Target, a class I SAM-dependent methyltransferase from an unclassified Streptomyces: MFTTQDEWDRGYAEGHRYRPLTDTERTLLATHLPPAAKAPALDVGCGTGELAAHLASSGYTVDAIDWSETALAEARTRHGEAARWLRLDVEEDDGTSLNADGYDLITLRFVAPFLTFRDRTLDTLGHRLRPGGALVLITPLAADTPAERRGIALSEDELVRLPSRWAAAERHDADGLVLLILRGPAAPCR

Starting minibinder: SEEREERRQEAMVVAAPYYFRMARYKRHGDIAAARKELEETLALMKPVPDMEELMEQVRRDFES

Modelled complex:
């Protein structure tokens, strides 16, 4: 019997996983991200690799993770070794395959609405940031989204609450997308 | 038809966050949270034609 998860993975991949960066996204990234300077970056939920490849072409050294082997196979086909493509479930796996020295940039493009344990997951990712590093979300804003599509976007209330666990936040809205830059994750208690 | 297939794909795209959260809550033993996500998944699929088999498979995933 064909599994339901295989159908969801295929249907989602056909309709959602190949998402070229738009001019809006390229402008937001160019304007607000620091110069790459070969800094280590982690692209979480990389899909078919469009943001990861863009970050690599900008000069970052990129690790890119997704739980879908189907998406990663396509990413390798499209982009070769532009990034280090790793199969990893960010909410379950311990991340021993990741860069032990940490990252200057962690990106989540169109990923946050899918997280089950969002606060915990973002905190864990935040602790992989090197000093001065940033976690960056790109997400549709739910405000102009039809009600049935709200699950693939974040609401204003969600976006306002996210920074509460971080020392600093910058928000930039353009064309129905939000770029949210978070710095200074809360220190873990000993 | 092509139009019907596009509607099915769109329904899967908009319901995907609920379906994947349902599955994760289930794996973690939070059945109450999983059921809430299941109900939203099914509610988004229900008005779309030709999704009955997939909806039944989703229910089976919840029950397994």
């Amino acid at each position: 019997m064909f599994t339901t998860q295989d159908e969801w993975d295929r249907g989602y991949a056909e309709g959602h996983r190949y998402r070229p960066l738009t001019d809006t996204e390229r402008t937001l990234l160019a304007t607000h991200l620091p110069p790459a300077a070969k800094a280590p970056a982690l692209d979480v939920g990389c899909g078919t690799g469009e943001l990861a490849a863009h970050l690599a072409s900008s000069g970052y050294t990129v690790d890119a993770i997704d739980w879908s082997e189907t998406a990663l196979a396509e990413a390798r086909t499209r982009h070769g070794e532009a990034a280090r493509w790793l199969r990893l479930d960010v909410e379950e796996d311990d991340g021993t395959s990741l860069n032990a020295d940490g990252y200057d940039l962690i990106t989540l493009r169109f990923v946050a609405p899918f997280l089950t344990f969002r606060d915990r997951t973002l905190d864990t990712l935040g602790h992989r940031l090197r000093p001065g590093g940033a976690l960056v979300l790109i997400t549709p804003l739910a405000a102009d989204t039809p009600a049935e599509r709200r699950g693939i976007a974040l609401s204003e209330d969600e976006l306002v609450r996210l920074p509460s666990r971080w020392a600093a936040a910058e928000r930039h809205d353009a064309d129905g997308l939000v770029l949210l830059i978070l710095r200074g994750p809360a220190a873990p208690c000993r | 038809s092509e139009e019907r297939e596009e509607r099915r794909q769109e329904a899967m795209v908009v319901a995907a966050p609920y379906y994947f959260r349902m599955a994760r809550y289930k794996r973690h033993g939070d059945i109450a949270a999983a059921r809430k996500e299941l109900e939203e998944t099914l509610a988004l699929m229900k008005p779309v034609p030709d999704m009955e088999e997939l909806m039944e498979q989703v229910r089976r995933d919840f029950e397994s």

Every structure and binding outcome here is computed, and none has been measured.

## Trial 1

Met12 to Glu and Tyr18 to Ile, both in binder helix 1, are predicted to weaken binding relative to the parent, the best design so far. Met12 lies against target Glu7, Trp8 and Gly11, whereas glutamate brings a negative charge near Glu7, probably repelling it. Ile18 loses the tyrosine's contact with target Gly151.

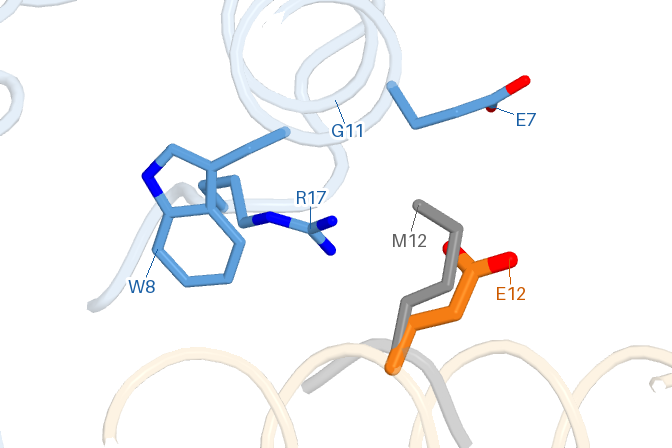
Met12 to Glu near target Glu7, Trp8 and Gly11, with the old side chain gray, the new one orange and target residues blue. Throughout, dashed lines are the polar contacts of just the one model drawn; the discussion ignores those that don't recur across predictions.

## Trial 2

With Ala15 to Val, Tyr19 to Trp, Met45 to Phe and Gln57 to Met, predicted binding is much weaker. Val15 and Trp19 still meet target Trp8, but Phe45 in helix 2 leaves it, and Met57 in helix 3 loses target Thr4. Extra bulk may disrupt the fit around Trp8.

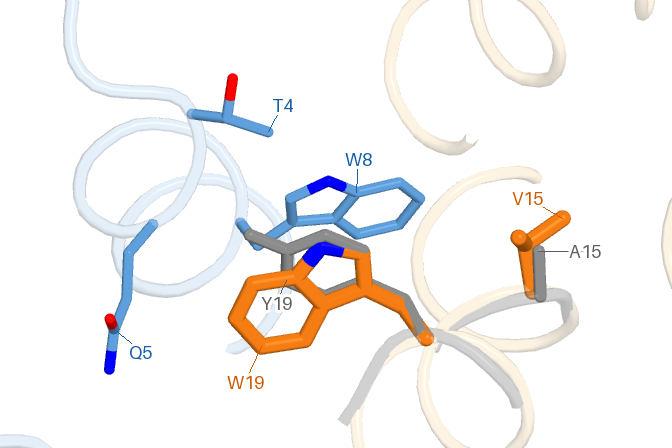
Tyr19 to Trp and Ala15 to Val beside target Thr4, Gln5 and Trp8.

## Trial 3

Tyr18 to Glu, Tyr19 to Ser, Phe20 to Leu and Leu54 to Gln sharply reduce predicted binding. Ser19 hydrogen-bonds to target Trp8, but Leu20 and Gln54 lose that ring, and Glu18 only grazes target Gly151. The new bond probably cannot replace the lost hydrophobic cover.

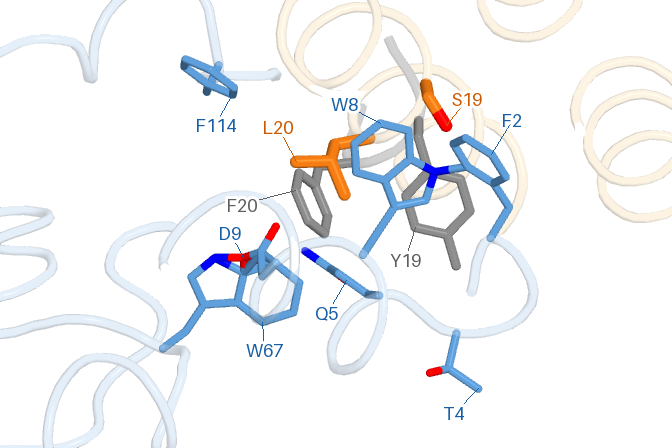
Phe20 to Leu and Tyr19 to Ser near target Trp8, Trp67 and Phe114.

## Trial 4

After Gln9 to His, Ala11 to Val, Ala16 to Met and Arg21 to Lys, predicted binding is stronger. Met16 keeps alanine's contacts with target Trp8 and Tyr12 and adds Gly11 and Phe114, plausibly filling an aromatic hollow. Lys21 preserves the hydrogen bond to the target's Pro113 backbone, though near positive Arg118. His9 loses a hydrogen bond to target Glu14, and Val11 makes no lasting contact. All four swaps carry forward.

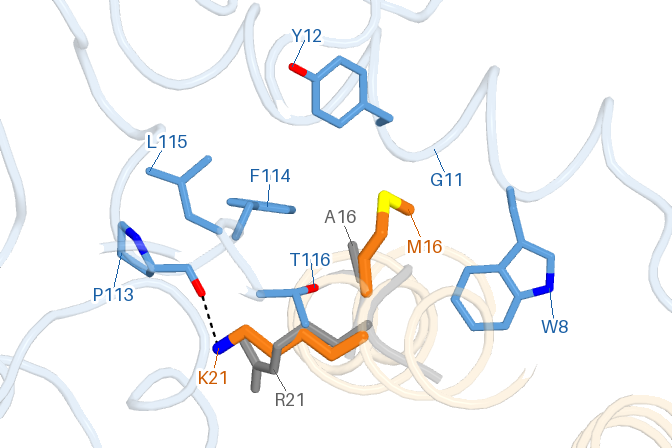
Arg21 to Lys and Ala16 to Met among target Trp8, Tyr12, Pro113 and Phe114.

## Trial 5

Pro17 to Val, Tyr19 to Leu, Leu44 to Ile and Asp61 to Thr leave predicted binding far weaker. The pose shifts. Pro17 nestles against target Phe114, Gly151 and Ile152, while valine keeps only Phe114, suggesting a poorer fit. Leu19 trades target Trp8 for Phe2, Ile44 loosens from target Glu148, and position 61 stays clear.

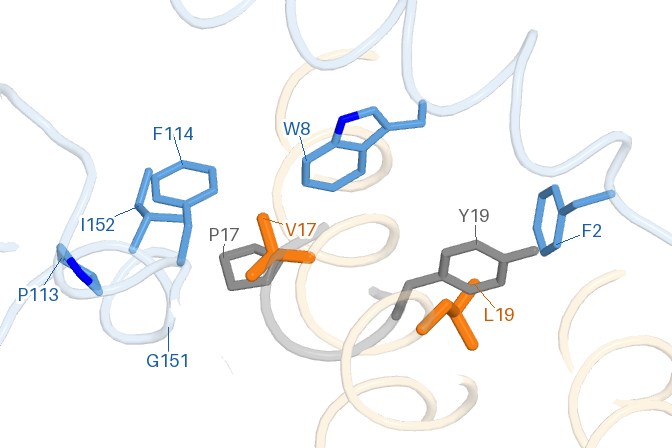
Pro17 to Val and Tyr19 to Leu with target Phe2, Trp8, Phe114 and Ile152.

## Trial 6

His9 to Tyr, Val13 to Leu, Tyr19 to Asn and Arg24 to Asn are predicted to weaken binding greatly. Arg24 forms salt bridges with target Asp89, Glu91 and Glu92, whereas short, neutral asparagine reaches only Thr116. That loss likely outweighs Tyr9's new packing against target Gly11 and Glu14. Asn19 retains target Trp8, and position 13 remains marginal.

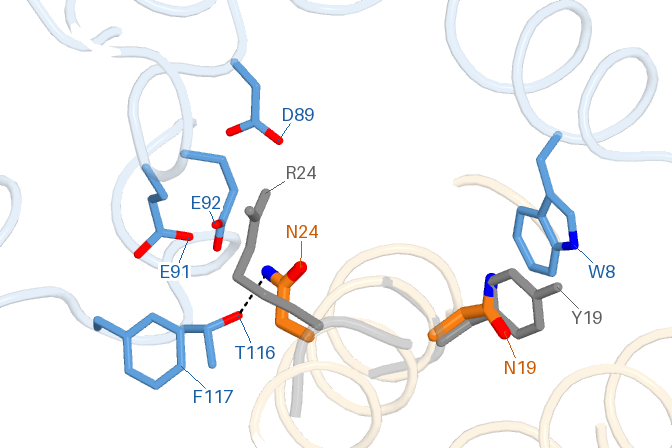
Arg24 to Asn and Tyr19 to Asn with target Trp8, Asp89, Glu91 and Glu92.

## Trial 7

With Tyr18 to Trp, Arg24 to Tyr, Leu44 to Val and Arg60 to Met, predicted binding is greatly reduced. The variant cannot be placed reliably, so its contacts are unknown. Tyrosine lacks Arg24's charge for the target's acidic cluster, a plausible but unisolated cause.

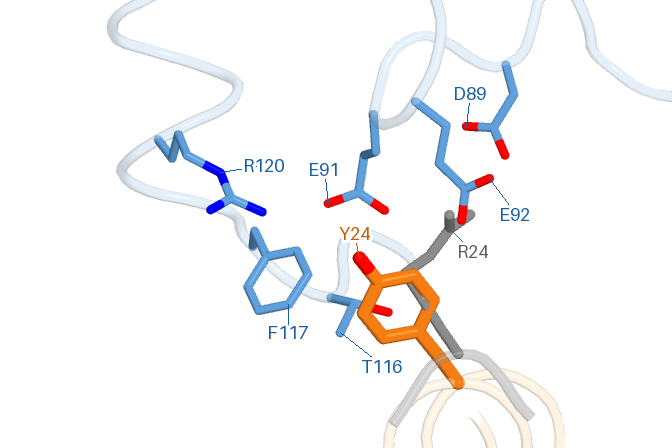
Arg24 to Tyr with target Asp89, Glu91, Glu92 and Phe117.

## Trial 8

Lys21 to His, Tyr25 to Met, Glu53 to Val and Arg60 to Val make predicted binding much weaker, with no trustworthy pose. In the parent, Lys21 bonds to the target's Pro113 backbone and Tyr25 rests on target Thr116 and Phe117. The two helix 3 positions make no stable contact, so suspicion falls on the helix 1 swaps.

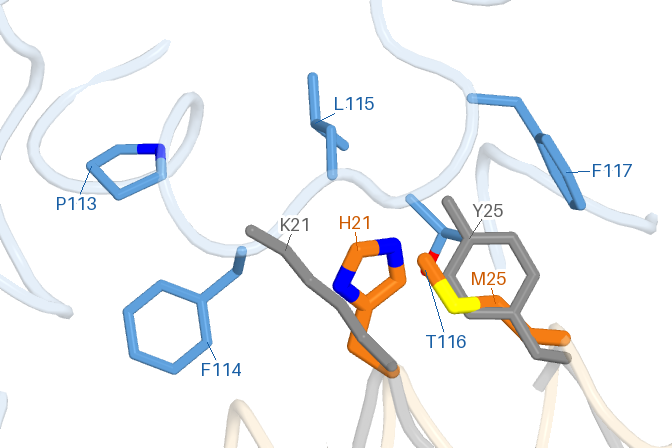
Lys21 to His and Tyr25 to Met, overlaid on the parent's pose beside target Pro113, Thr116 and Phe117.

## Trial 9

Val13 to Thr and Phe20 to Val strongly reduce predicted binding. Phe20 touches target Trp8, Tyr12, Trp67 and Phe114, while valine merely brushes Phe114 and Thr116, so this variant may leave the aromatic patch underfilled. Position 13 skims target Ile152 with either residue.

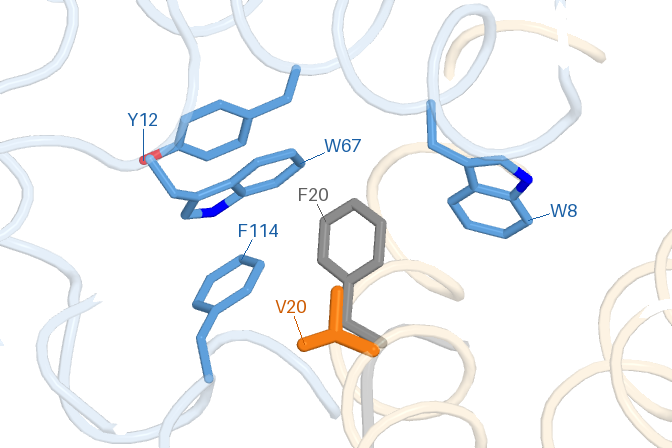
Phe20 to Val facing target Trp8, Tyr12, Trp67 and Phe114.

## Trial 10

After Tyr18 to His and Arg27 to Lys, predicted binding is essentially unchanged, and the parent stays. Lys27 gains a salt bridge with target Glu92, but His18 loosens from target Gly151, and binder Met16 loses target Tyr12 and Phe114. Gains and losses may cancel.

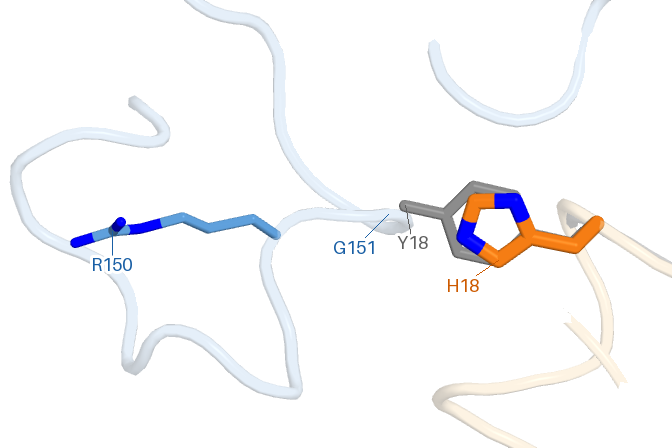
Tyr18 to His beside target Arg150 and Gly151.

## Trial 11

Tyr18 to Ser, Lys21 to Tyr, Tyr25 to Phe and Leu44 to Lys are predicted to weaken binding severely. All four sites touch the target in the parent, and tyrosine may be a poor substitute for flexible Lys21 at the target's Pro113 backbone. The modelled pose is too uncertain to settle the cause.

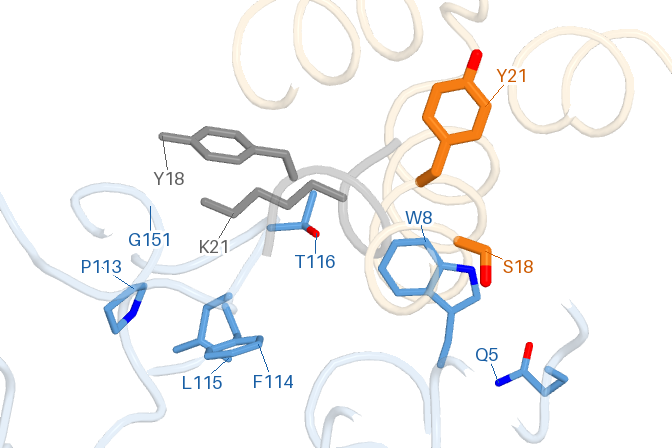
Lys21 to Tyr and Tyr18 to Ser, overlaid on the parent's pose near target Pro113, Thr116 and Gly151.

## Trial 12

With Met12 to Leu and His28 to Ile, predicted binding is far weaker. Leu12 keeps target Trp8 but exchanges Glu7 for Gly11. Ile28, further along helix 1, still meets target Phe117, but its nonpolar side chain cannot make histidine's hydrogen bond to Glu92, which may be costly.

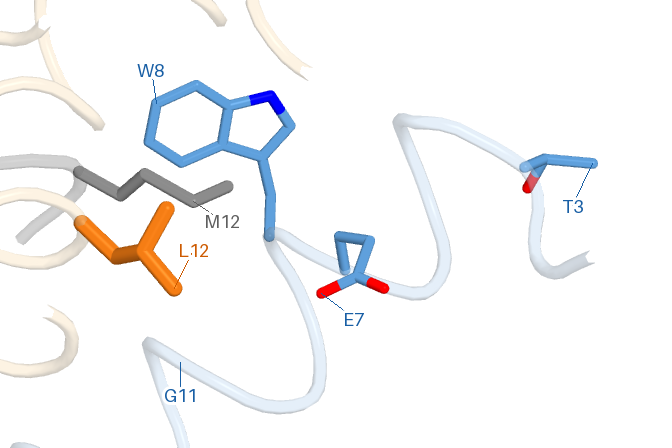
Met12 to Leu beside target Glu7, Trp8 and Gly11.

## Trial 13

Val14 to Gly and Phe20 to Val are predicted to strengthen binding, and both carry forward. Gly14 gives up packing against target Glu148 and Arg149 and forms a backbone-to-backbone hydrogen bond with Gly151. Val20 retains only target Phe114. Trial 9 had the same parent and also carried Val20, so glycine is the likelier benefit, perhaps letting the helix approach more closely.

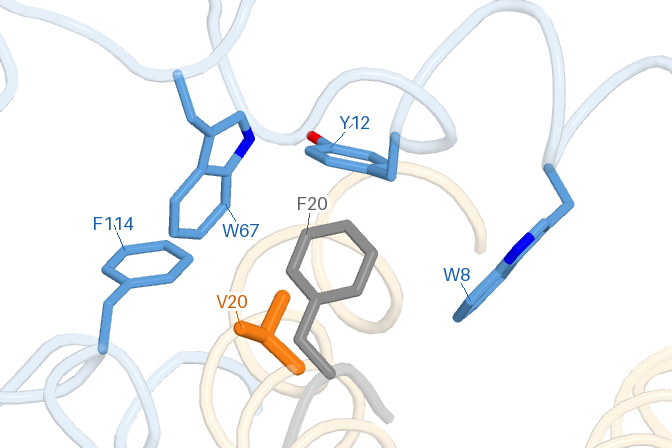
Phe20 to Val with target Trp8, Tyr12, Trp67 and Phe114.

## Trial 14

With Arg4 to Asp, Glu10 to Asn, Val13 to Thr and Arg27 to Lys, predicted binding is improved. Asn10 replaces a salt bridge to target Arg149 with hydrogen bonds to both Glu148 and Arg149. A neutral amide may suit these oppositely charged neighbors. Thr13 settles against Arg149, Lys27 grazes target Glu92, and Asp4 stays out of contact. All four enter the new parent.

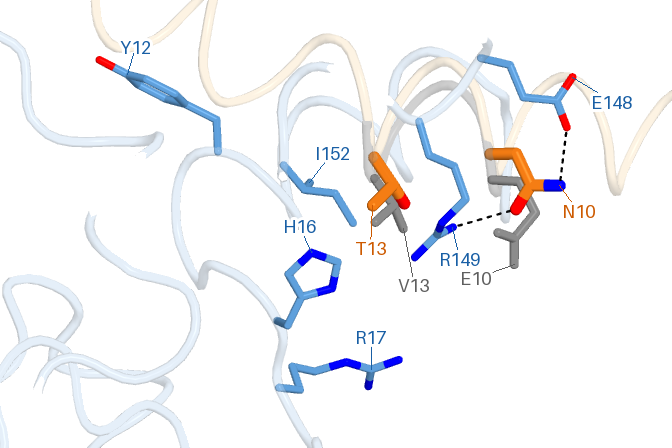
Glu10 to Asn and Val13 to Thr near target Glu148, Arg149 and Ile152.

## Trial 15

Asn10 to Ala, Met12 to Phe, Met16 to Ser and His28 to Asp greatly reduce predicted binding. Ala10 cannot make asparagine's hydrogen bonds, small Ser16 loses target Gly11 and Tyr12, and Asp28 forfeits the bond to target Glu92. Phe12 trades target Thr4 for Gly11. Several of these losses probably add up.

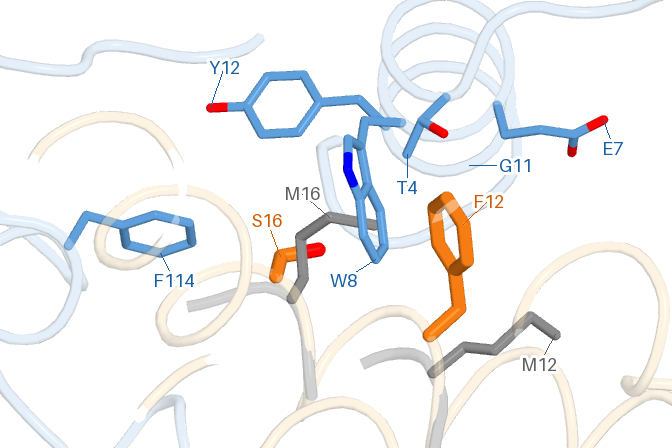
Met16 to Ser and Met12 to Phe among target Trp8, Gly11, Tyr12 and Phe114.

## The final design

The best design comes from trial 14 and combines the swaps of trials 4, 13 and 14. Its interface is confidently modelled, and its predicted binding is far stronger than the starting design's.

Final sequence: SEEDEERRHNVMTGAMPYYVKMARYKKHGDIAAARKELEETLALMKPVPDMEELMEQVRRDFES

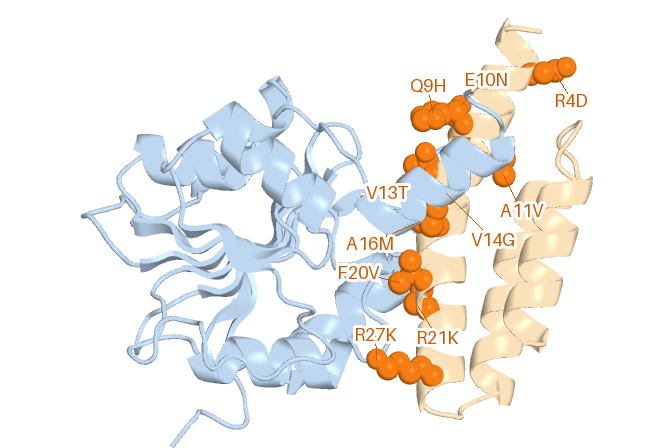
The final complex, with the target pale blue, the binder pale orange and side chains that differ from the start as orange spheres.

## What the target wants

Swaps always came in groups, so single-position preferences are inferences. Helix 1 carries most of the interface. Against the target's aromatic Trp8, Tyr12 and Phe114, the predictions favor hydrophobic packing from binder Met12, small Ala15, long Met16, Pro17 and Tyr19, backed by Met45 and Leu54. Valine suffices at position 20 alongside Gly14.

Along the target stretch from Glu148 to Ile152, they favor a neutral hydrogen-bonding residue at binder position 10, glycine at 14 and tyrosine at 18. Near target Pro113 and Phe117, they favor a long hydrogen-bond donor at 21 and tyrosine at 25. The acidic cluster of target Asp89, Glu91 and Glu92 suits positive Arg24 and a donor such as His28.

The predictions argue against placing acids beside target Glu7 or Glu92, removing the charge at binder position 24, and either crowding or uncovering target Trp8.